Engineer: The target is a baseplate upper protein from a phage of the Bacillus subtilis group, and the binder is an 86-residue minibinder.

Target: MIYNNASLAFEVTSRTKTNIKTAIQFSTQDIDTARLLFSLTKDGVPLPLSAVTGKLVMFTADGSRFIRSVEITDKVEGVAQYVLSAEEIRHSGDVQAELYLYYANKQALSIHKFSFTIDKALIDTDIVPLAEYYVDDCQ

Starting design: DDEEDEYEYAEKDGDRPSSLIFFMEVEDDDGKKKKIYLVLYSPNKKPSEFDEDDLYIFDKKKDLKKFLKENDIDKYLSDKFKKKLQ

Predicted structure:
């Protein structure tokens, strides 16, 4: 599988007050290939993600809301991921996102806010050739 | 796999407070699965303004229900979500 990867890094603090505006841009044609990669650190060191559960909350520009489980892909190096589903990627525009991480060993939670965009591919627009309108007028 | 059906969302409208309610399934130290309930709530903020002080976590449905009633959230819940709290 070839992914369109977008990486984010979050430094975990006791307050976890971050809001990262990213330059991440996906396309409505990135069906099952738009991947968010989350790298978590604490005090500049990879944060182990043993006994960590993650949820990704996404609000799309058209007002749709998605709450999805994230995958922990590297517990030692502190990496989690989420691949946008076909249902989600078709919602073009700005996406406001929040990653919730629950640390069962500490009974603690961190919240990581970020945003990205989904650009509407030209193939996903309605384009009506001008010549068809003139044919109708010759009736 | 209907994760959208496992949450409740409201924006402030008159007396209705802003809220977002969802669940996480977690494992304890014994490997047993349990559900925790997350409530973001504010009588005065838009959901985009929520911070960590607006977050409440419950591990028992009874305590969740009590919180929702005490903060006048329960009367604005969808019928679908009320059914899940039975």
């Amino acid at each position: 599988m070839i992914y369109n990867n977008a990486s984010l890094a979050f430094e975990v603090t006791s307050r976890t007050k971050t809001n990262i505006k990213t330059a991440i841009q996906f396309s409505t044609q990135d069906i099952d290939t738009a991947r968010l990669l989350f790298s978590l650190t604490k005090d500049g060191v990879p944060l182990p993600l043993s006994a960590v559960t993650g949820k990704l909350v996404m609000f799309t520009a058209d007002g749709s809301r998605f709450i999805r489980s994230v995958e922990i892909t590297d517990k030692v190096e502190g990496v989690a991921q989420y691949v946008l589903s076909a249902e989600e990627i078709r919602h073009s525009g700005d996406v406001q996102a929040e990653l919730y991480l629950y640390y069962a060993n500490k009974q603690a939670l961190s919240i990581h806010k970020f945003s990205f965009t989904i650009d509407k591919a030209l193939i996903d627009t309605d384009i009506v050739p001008l010549a068809e309108y003139y044919v109708d007028d010759c009736q | 796999d209907d994760e959208e059906d496992e949450y409740e969302y409201a924006e402030k409208d008159g007396d209705r407070p802003s809220s977002l309610i969802f669940f996480m399934e977690v494992e304890d130290d014994d490997g047993k699965k349990k559900k925790i309930y997350l409530v973001l709530y504010s009588p005065n903020k838009k959901p985009s303004e929520f911070d960590e002080d607006d977050l409440y976590i419950f591990d028992k449905k009874k305590d969740l229900k009590k919180f929702l009633k005490e903060n006048d959230i329960d009367k604005y819940l969808s019928d679908k979500f009320k059914k899940k709290l039975q």

How does the design sit?

Analyst: All structures and binding outcomes here are computed, not measured. The binder lays its strands across the target's. Binder F22, M24 and V26 cover a patch that includes target T53, K55, Y100 and Y102, while binder L38, L55 and I57 meet target L109. Binder Y7 and Y9 lie against target R65.

Engineer: I need a candidate at least as good as the parent, the best design so far. Does E25N with D29E clear that bar?

Analyst: No, it is predicted to fall far short, with no reliable binding pose. In the parent, E25 on strand 2 only grazes target T53, and loop residue D29 grazes target N105. One mutation removes a charge and the other lengthens a side chain, but such light contacts don't explain the loss.

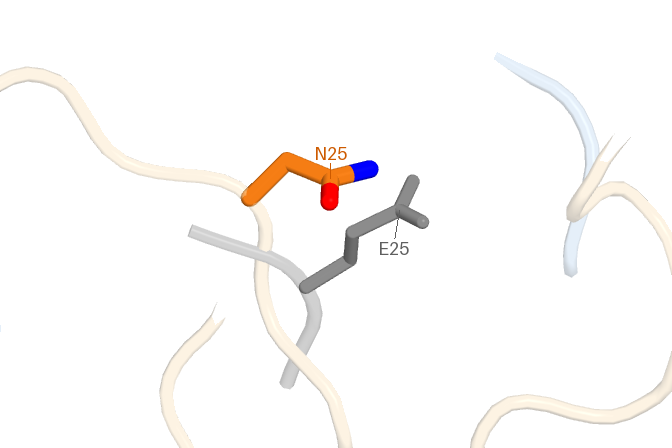
E25N, with no target residue near enough to draw; close-ups show the old side chain in gray, the new in orange and target residues in blue. Only one of the repeated predictions is pictured each time, with dashes for its possible hydrogen bonds; the discussion ignores those that don't recur across predictions.

Engineer: Does E4T with E25D gain or lose affinity?

Analyst: It gains predicted affinity and becomes the parent. Loop residue E4 has no lasting contact, whereas threonine brushes target I67 and R68. D25 keeps the charge and the faint touch on target T53. The new contact may help, but neither mutation is tested alone.

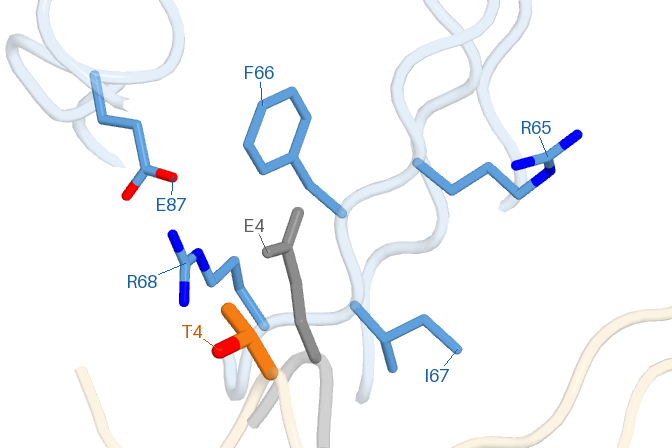
E4T beside target R65, F66, I67, R68 and E87.

Engineer: Might L38V with K60N bind more poorly?

Analyst: No, it should bind better, and both mutations carry forward. On strand 3, the shorter valine keeps target L109 but gives up target Y100. Loop position 60 stays clear of the target. The binder shifts: F22 leaves target V57, M24 reaches target L109, and S48 and E52 gain hydrogen bonds involving backbone with target K113 and I111, respectively. Less bulk may let the surfaces settle together.

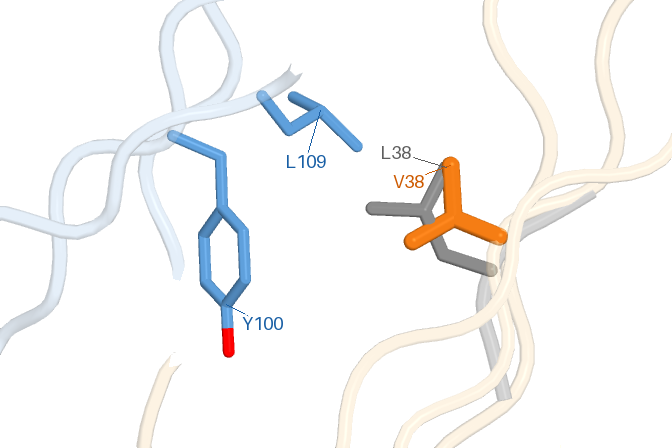
L38V with target Y100 and L109.

Engineer: Does D29E with L40F outperform the parent?

Analyst: No, it is predicted to underperform badly. E29 rests against target N105, and F40 on strand 3 adds target I111 to leucine's contact with Y100. However, binder E52 loses its hold on I111, hydrogen bond included, and binder I57 loses target A108. The larger ring plausibly crowds out its neighbours' interactions.

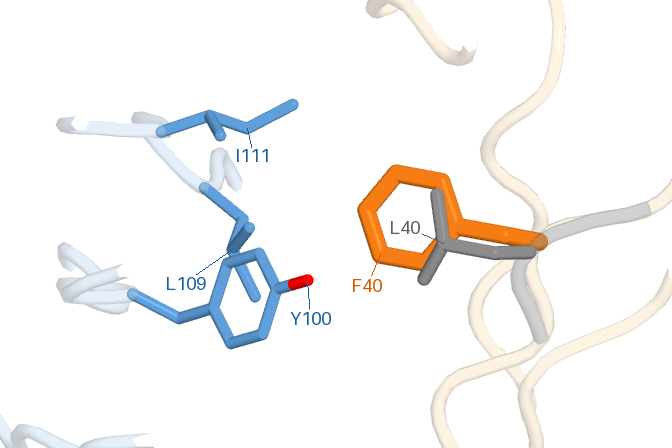
L40F among target Y100, L109 and I111.

Engineer: Do T4D and L40A make the association less stable?

Analyst: No, the modelled association becomes more stable, making this the new parent. Position 4 trades contact with target F66 and a hydrogen bond to the I67 backbone for a salt bridge with target K55. A40 hardly reaches target Y100, which binder L20 now meets, while binder M24 leaves target L109. Charge pairing, extra room or both could be responsible.

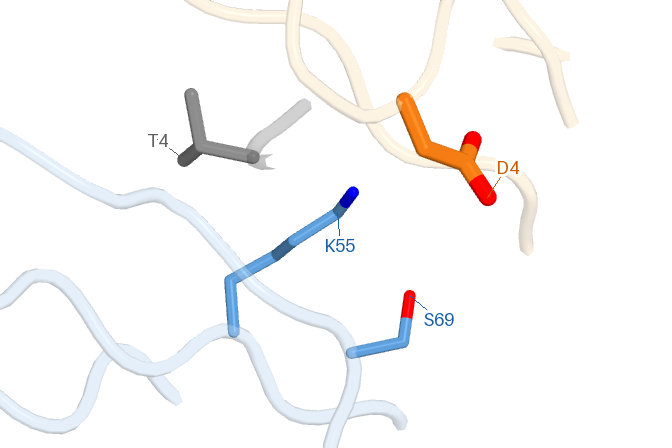
T4D near target K55 and S69, with the old binder laid onto the new pose.

Engineer: Is D29E with I57L at least as good as this parent?

Analyst: Yes, it roughly matches it in the prediction, so the parent stays. L57 on strand 4 keeps isoleucine's contacts with target Y102, A108 and L109. E29 leans on target N105, and binder L20 loses target Y100. Since D29E is tolerated here, suspicion for the earlier losses moves toward E25N and L40F, although those parents differ.

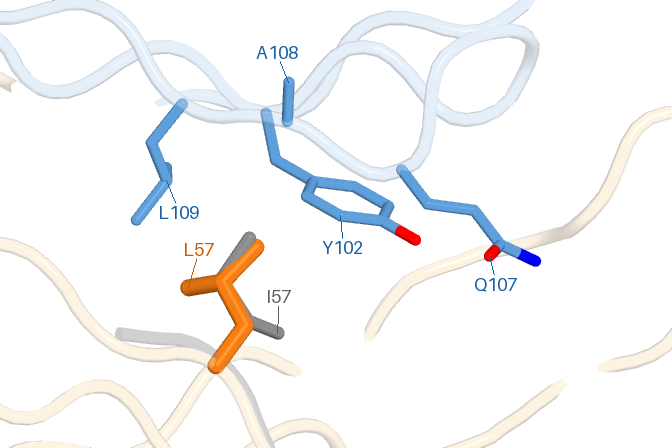
I57L with target Y102, Q107, A108 and L109.

Engineer: Which way does affinity move for Y9I with I57L?

Analyst: Predicted affinity falls. On strand 1, Y9 spans target F59 and R65; isoleucine keeps R65 but swaps F59 for I67. L57 loses target A108 this time, and binder L20 moves from target V57 to F59. New polar links, including a salt bridge from binder E11 to target R65, don't compensate. With I57L tolerated before, the missing ring is the likelier cause.

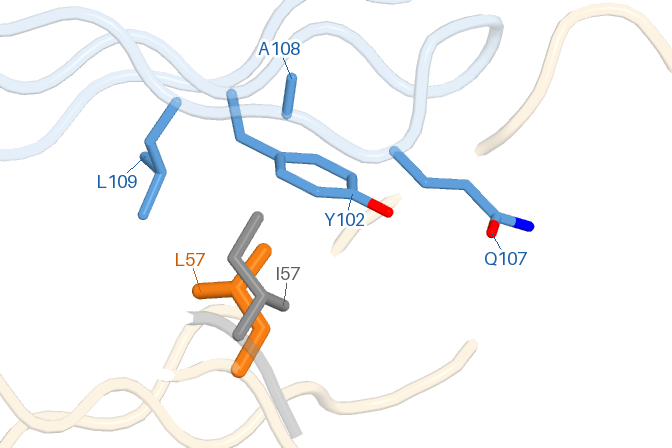
I57L alongside target Y102, Q107, A108 and L109.

Engineer: Should I expect poorer binding from Y9I with F23P?

Analyst: Yes, poorer binding is expected. I9 again trades target F59 for I67, and the pose moves, bringing binder P47 to F59 and binder E11 to target R65. Position 23 only skims target K55 either way, though proline could disturb strand 2. The shared Y9I suggests that a flat aromatic ring suits F59 and R65 better than a branched side chain.

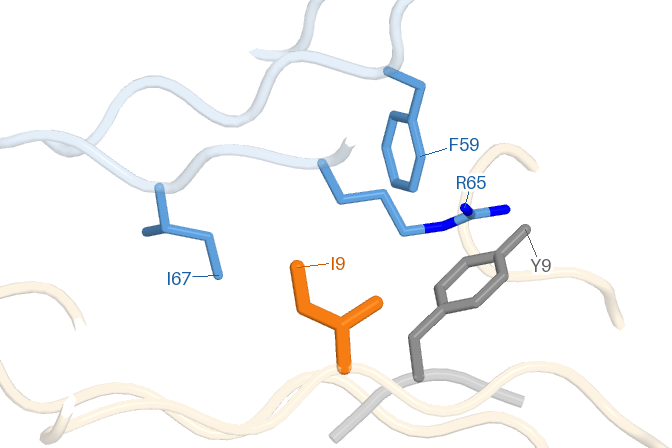
Y9I with target F59, R65 and I67.

Engineer: Does I36F with E52P beat the parent?

Analyst: No, it is predicted to do far worse, and no convincing pose emerges. In the parent, I36 on strand 3 sits against target Y102. Loop residue E52 forms a salt bridge with target K17, touches S110 and hydrogen-bonds to the I111 backbone. Proline lacks the charge and restricts the loop, while phenylalanine may be too bulky beside Y102.

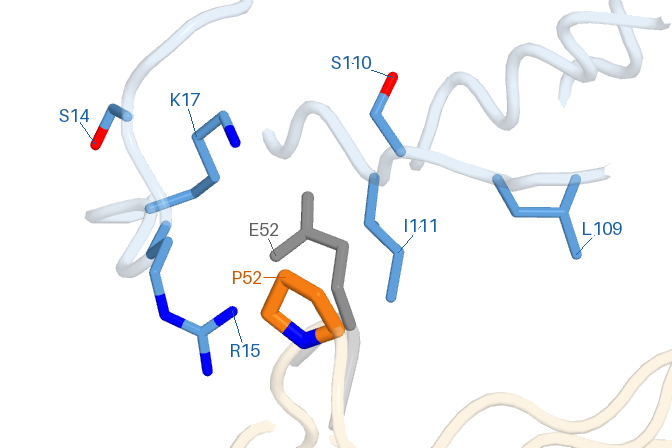
E52P near target K17, S110 and I111, with the variant laid onto the parent's pose.

Engineer: Is the complex less stable with Y7S and L55Y?

Analyst: Yes, much less stable by prediction, with no dependable placement. The parent's loop residue Y7 covers target R65 and I67, and L55 on strand 4 nestles among target Y100, L109 and I111. Serine gives up most of that covering surface, and tyrosine may overfill leucine's space. Either could account for the result.

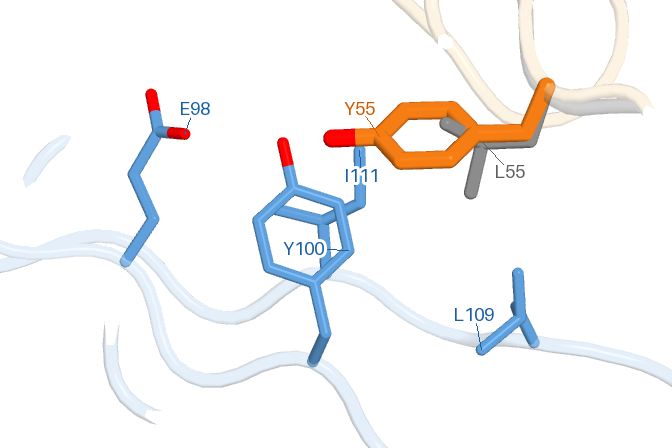
L55Y near target E98, Y100, L109 and I111, with the variant laid onto the parent's pose.

Engineer: Does Y7E with M24Y reach the parent's standard?

Analyst: No, the prediction puts it far below. E7 keeps target I67 but loses R65, despite their opposite charges. Y24 on strand 2 retains methionine's contacts, adding target L109 and a hydrogen bond to the Y100 backbone. Yet the binder shifts: P47 and S48 meet target F59, while F22 loses target I67 and V26 loses target T53. A bigger residue may gain locally while displacing its neighbours, though Y7E could matter as much.

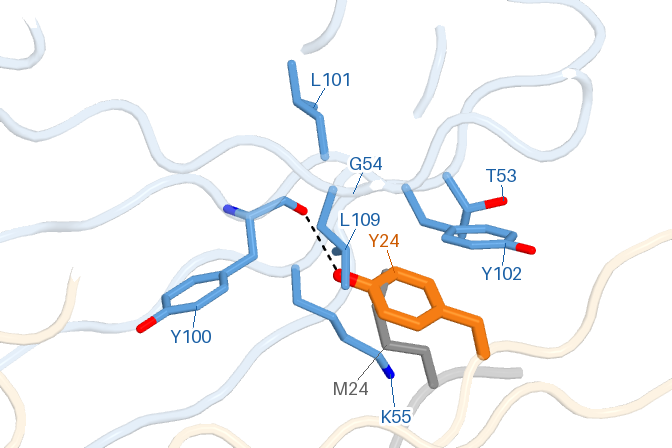
M24Y with target T53, G54, K55, Y100, Y102 and L109.

Engineer: Is affinity gained or lost with D53L and K83V?

Analyst: A great deal of predicted affinity is lost. Neither loop position 53 nor position 83 on helix 2 holds the target before or after, so direct contacts offer no explanation. The pose changes nonetheless. Binder Y9 loses target F59, binder L20 loses target Y100, and a backbone hydrogen bond to target K113 passes from binder S48 to D51. Replacing charges with hydrophobic groups may alter the binder's own shape.

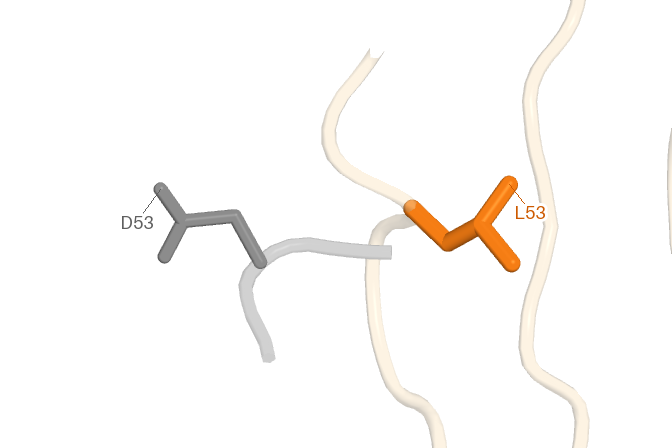
D53L, with the old binder laid onto the new pose and no target residue near enough to draw.

Engineer: Might I36T with E52A weaken binding?

Analyst: Yes, far weaker binding is expected, and the pose is uncertain. Threonine puts a polar group where isoleucine meets target Y102, and alanine cannot form the salt bridge to target K17. The same positions change together as in I36F with E52P, so their effects remain entangled.

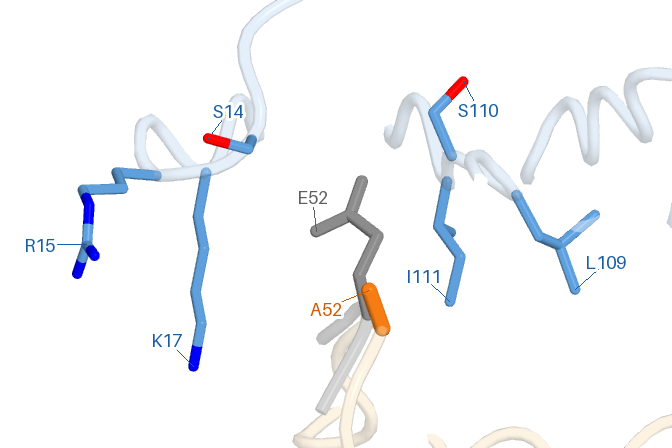
E52A near target K17, S110 and I111.

Engineer: Does I36V with K83Q bind better than the parent?

Analyst: No, they are predicted to perform alike, and the parent is kept. Valine still meets target Y102, and Q83 stays off the interface. Binder Y7 gains a hydrogen bond to the backbone of target R65, while binder L20 loses target Y100. A modest, branched hydrophobic side chain seems sufficient at 36.

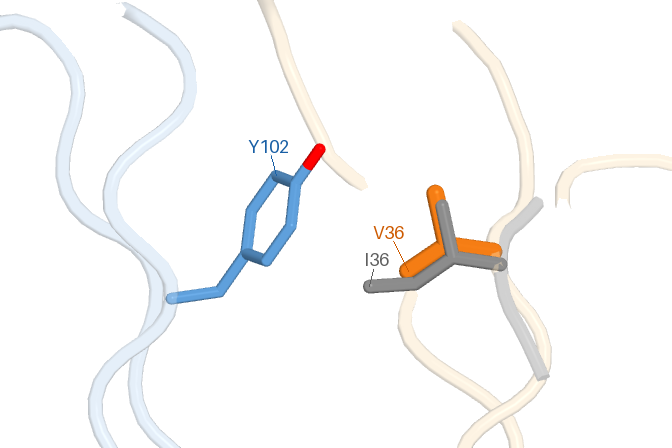
I36V against target Y102.

Engineer: Do Y9R and D29I destabilize the complex?

Analyst: Yes, severely in the prediction, which finds no trustworthy pose. Arginine replaces the ring that meets target F59 and R65, and could repel R65. Isoleucine removes the charge from a loop position that only brushes target A51 and N105. The result fits a preference for tyrosine at 9, but D29I may contribute.

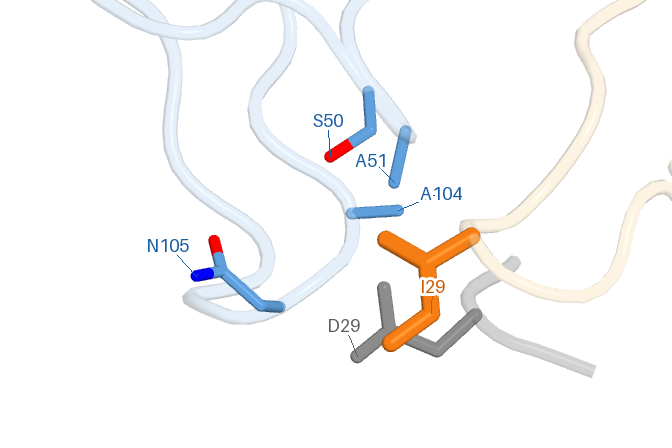
D29I near target S50, A51, A104 and N105, with the variant laid onto the parent's pose.

Engineer: Does E49K with E52D hold the parent's level?

Analyst: Yes, predicted binding is about equal, so the parent stands. Loop position 49 just grazes target K113 with either charge. D52 preserves the salt bridge to target K17, the S110 contact and the hydrogen bond to the I111 backbone, and binder L55 also reaches S110. The acidic group seems to matter more than its reach.

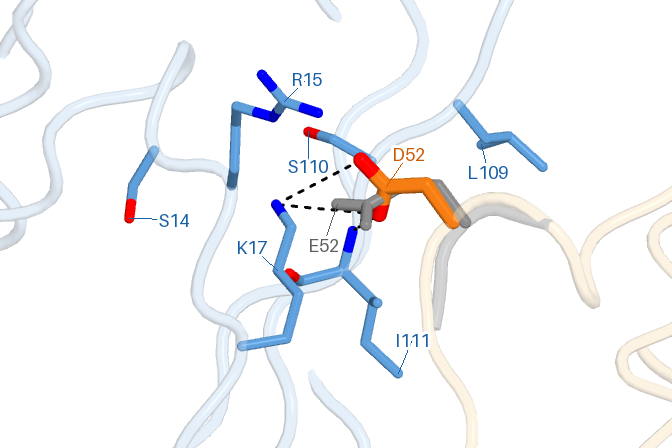
E52D with target K17, S110 and I111.

Engineer: Which design is best overall?

Analyst: The one carrying E4D, E25D, L38V, L40A and K60N. It is predicted to bind far better than the start, with a confidently modelled interface.

Final design: DDEDDEYEYAEKDGDRPSSLIFFMDVEDDDGKKKKIYVVAYSPNKKPSEFDEDDLYIFDNKKDLKKFLKENDIDKYLSDKFKKKLQ

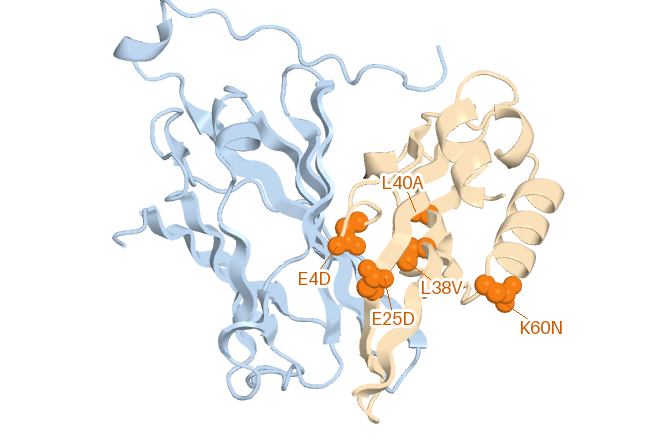
The final complex, with the target in pale blue, the binder in pale orange and side chains differing from the start as orange spheres.

Engineer: What does this target want from a binder?

Analyst: The predictions favor a close-fitting hydrophobic face. Binder L20, F22, M24 and V26 cover target T53, K55, V57, I67, Y100 and Y102. Isoleucine or valine at binder 36 meets target Y102, while L55 and isoleucine or leucine at 57 meet target L109. Small residues, valine at 38 and alanine at 40, appear to suit this face, and tyrosines at 7 and 9 are favored around target R65.

At the edges, they favor aspartate at binder 4 for target K55, either acid at 52 for target K17, and a loop whose S48 and F50 backbones hydrogen-bond to target K113.

Because mutations come in pairs, the cautions are inferences. The predictions argue against larger aromatics at 24, 36, 40 or 55, removing either of those tyrosines, losing the acid at 52, and making charged positions hydrophobic merely because they lie off the interface.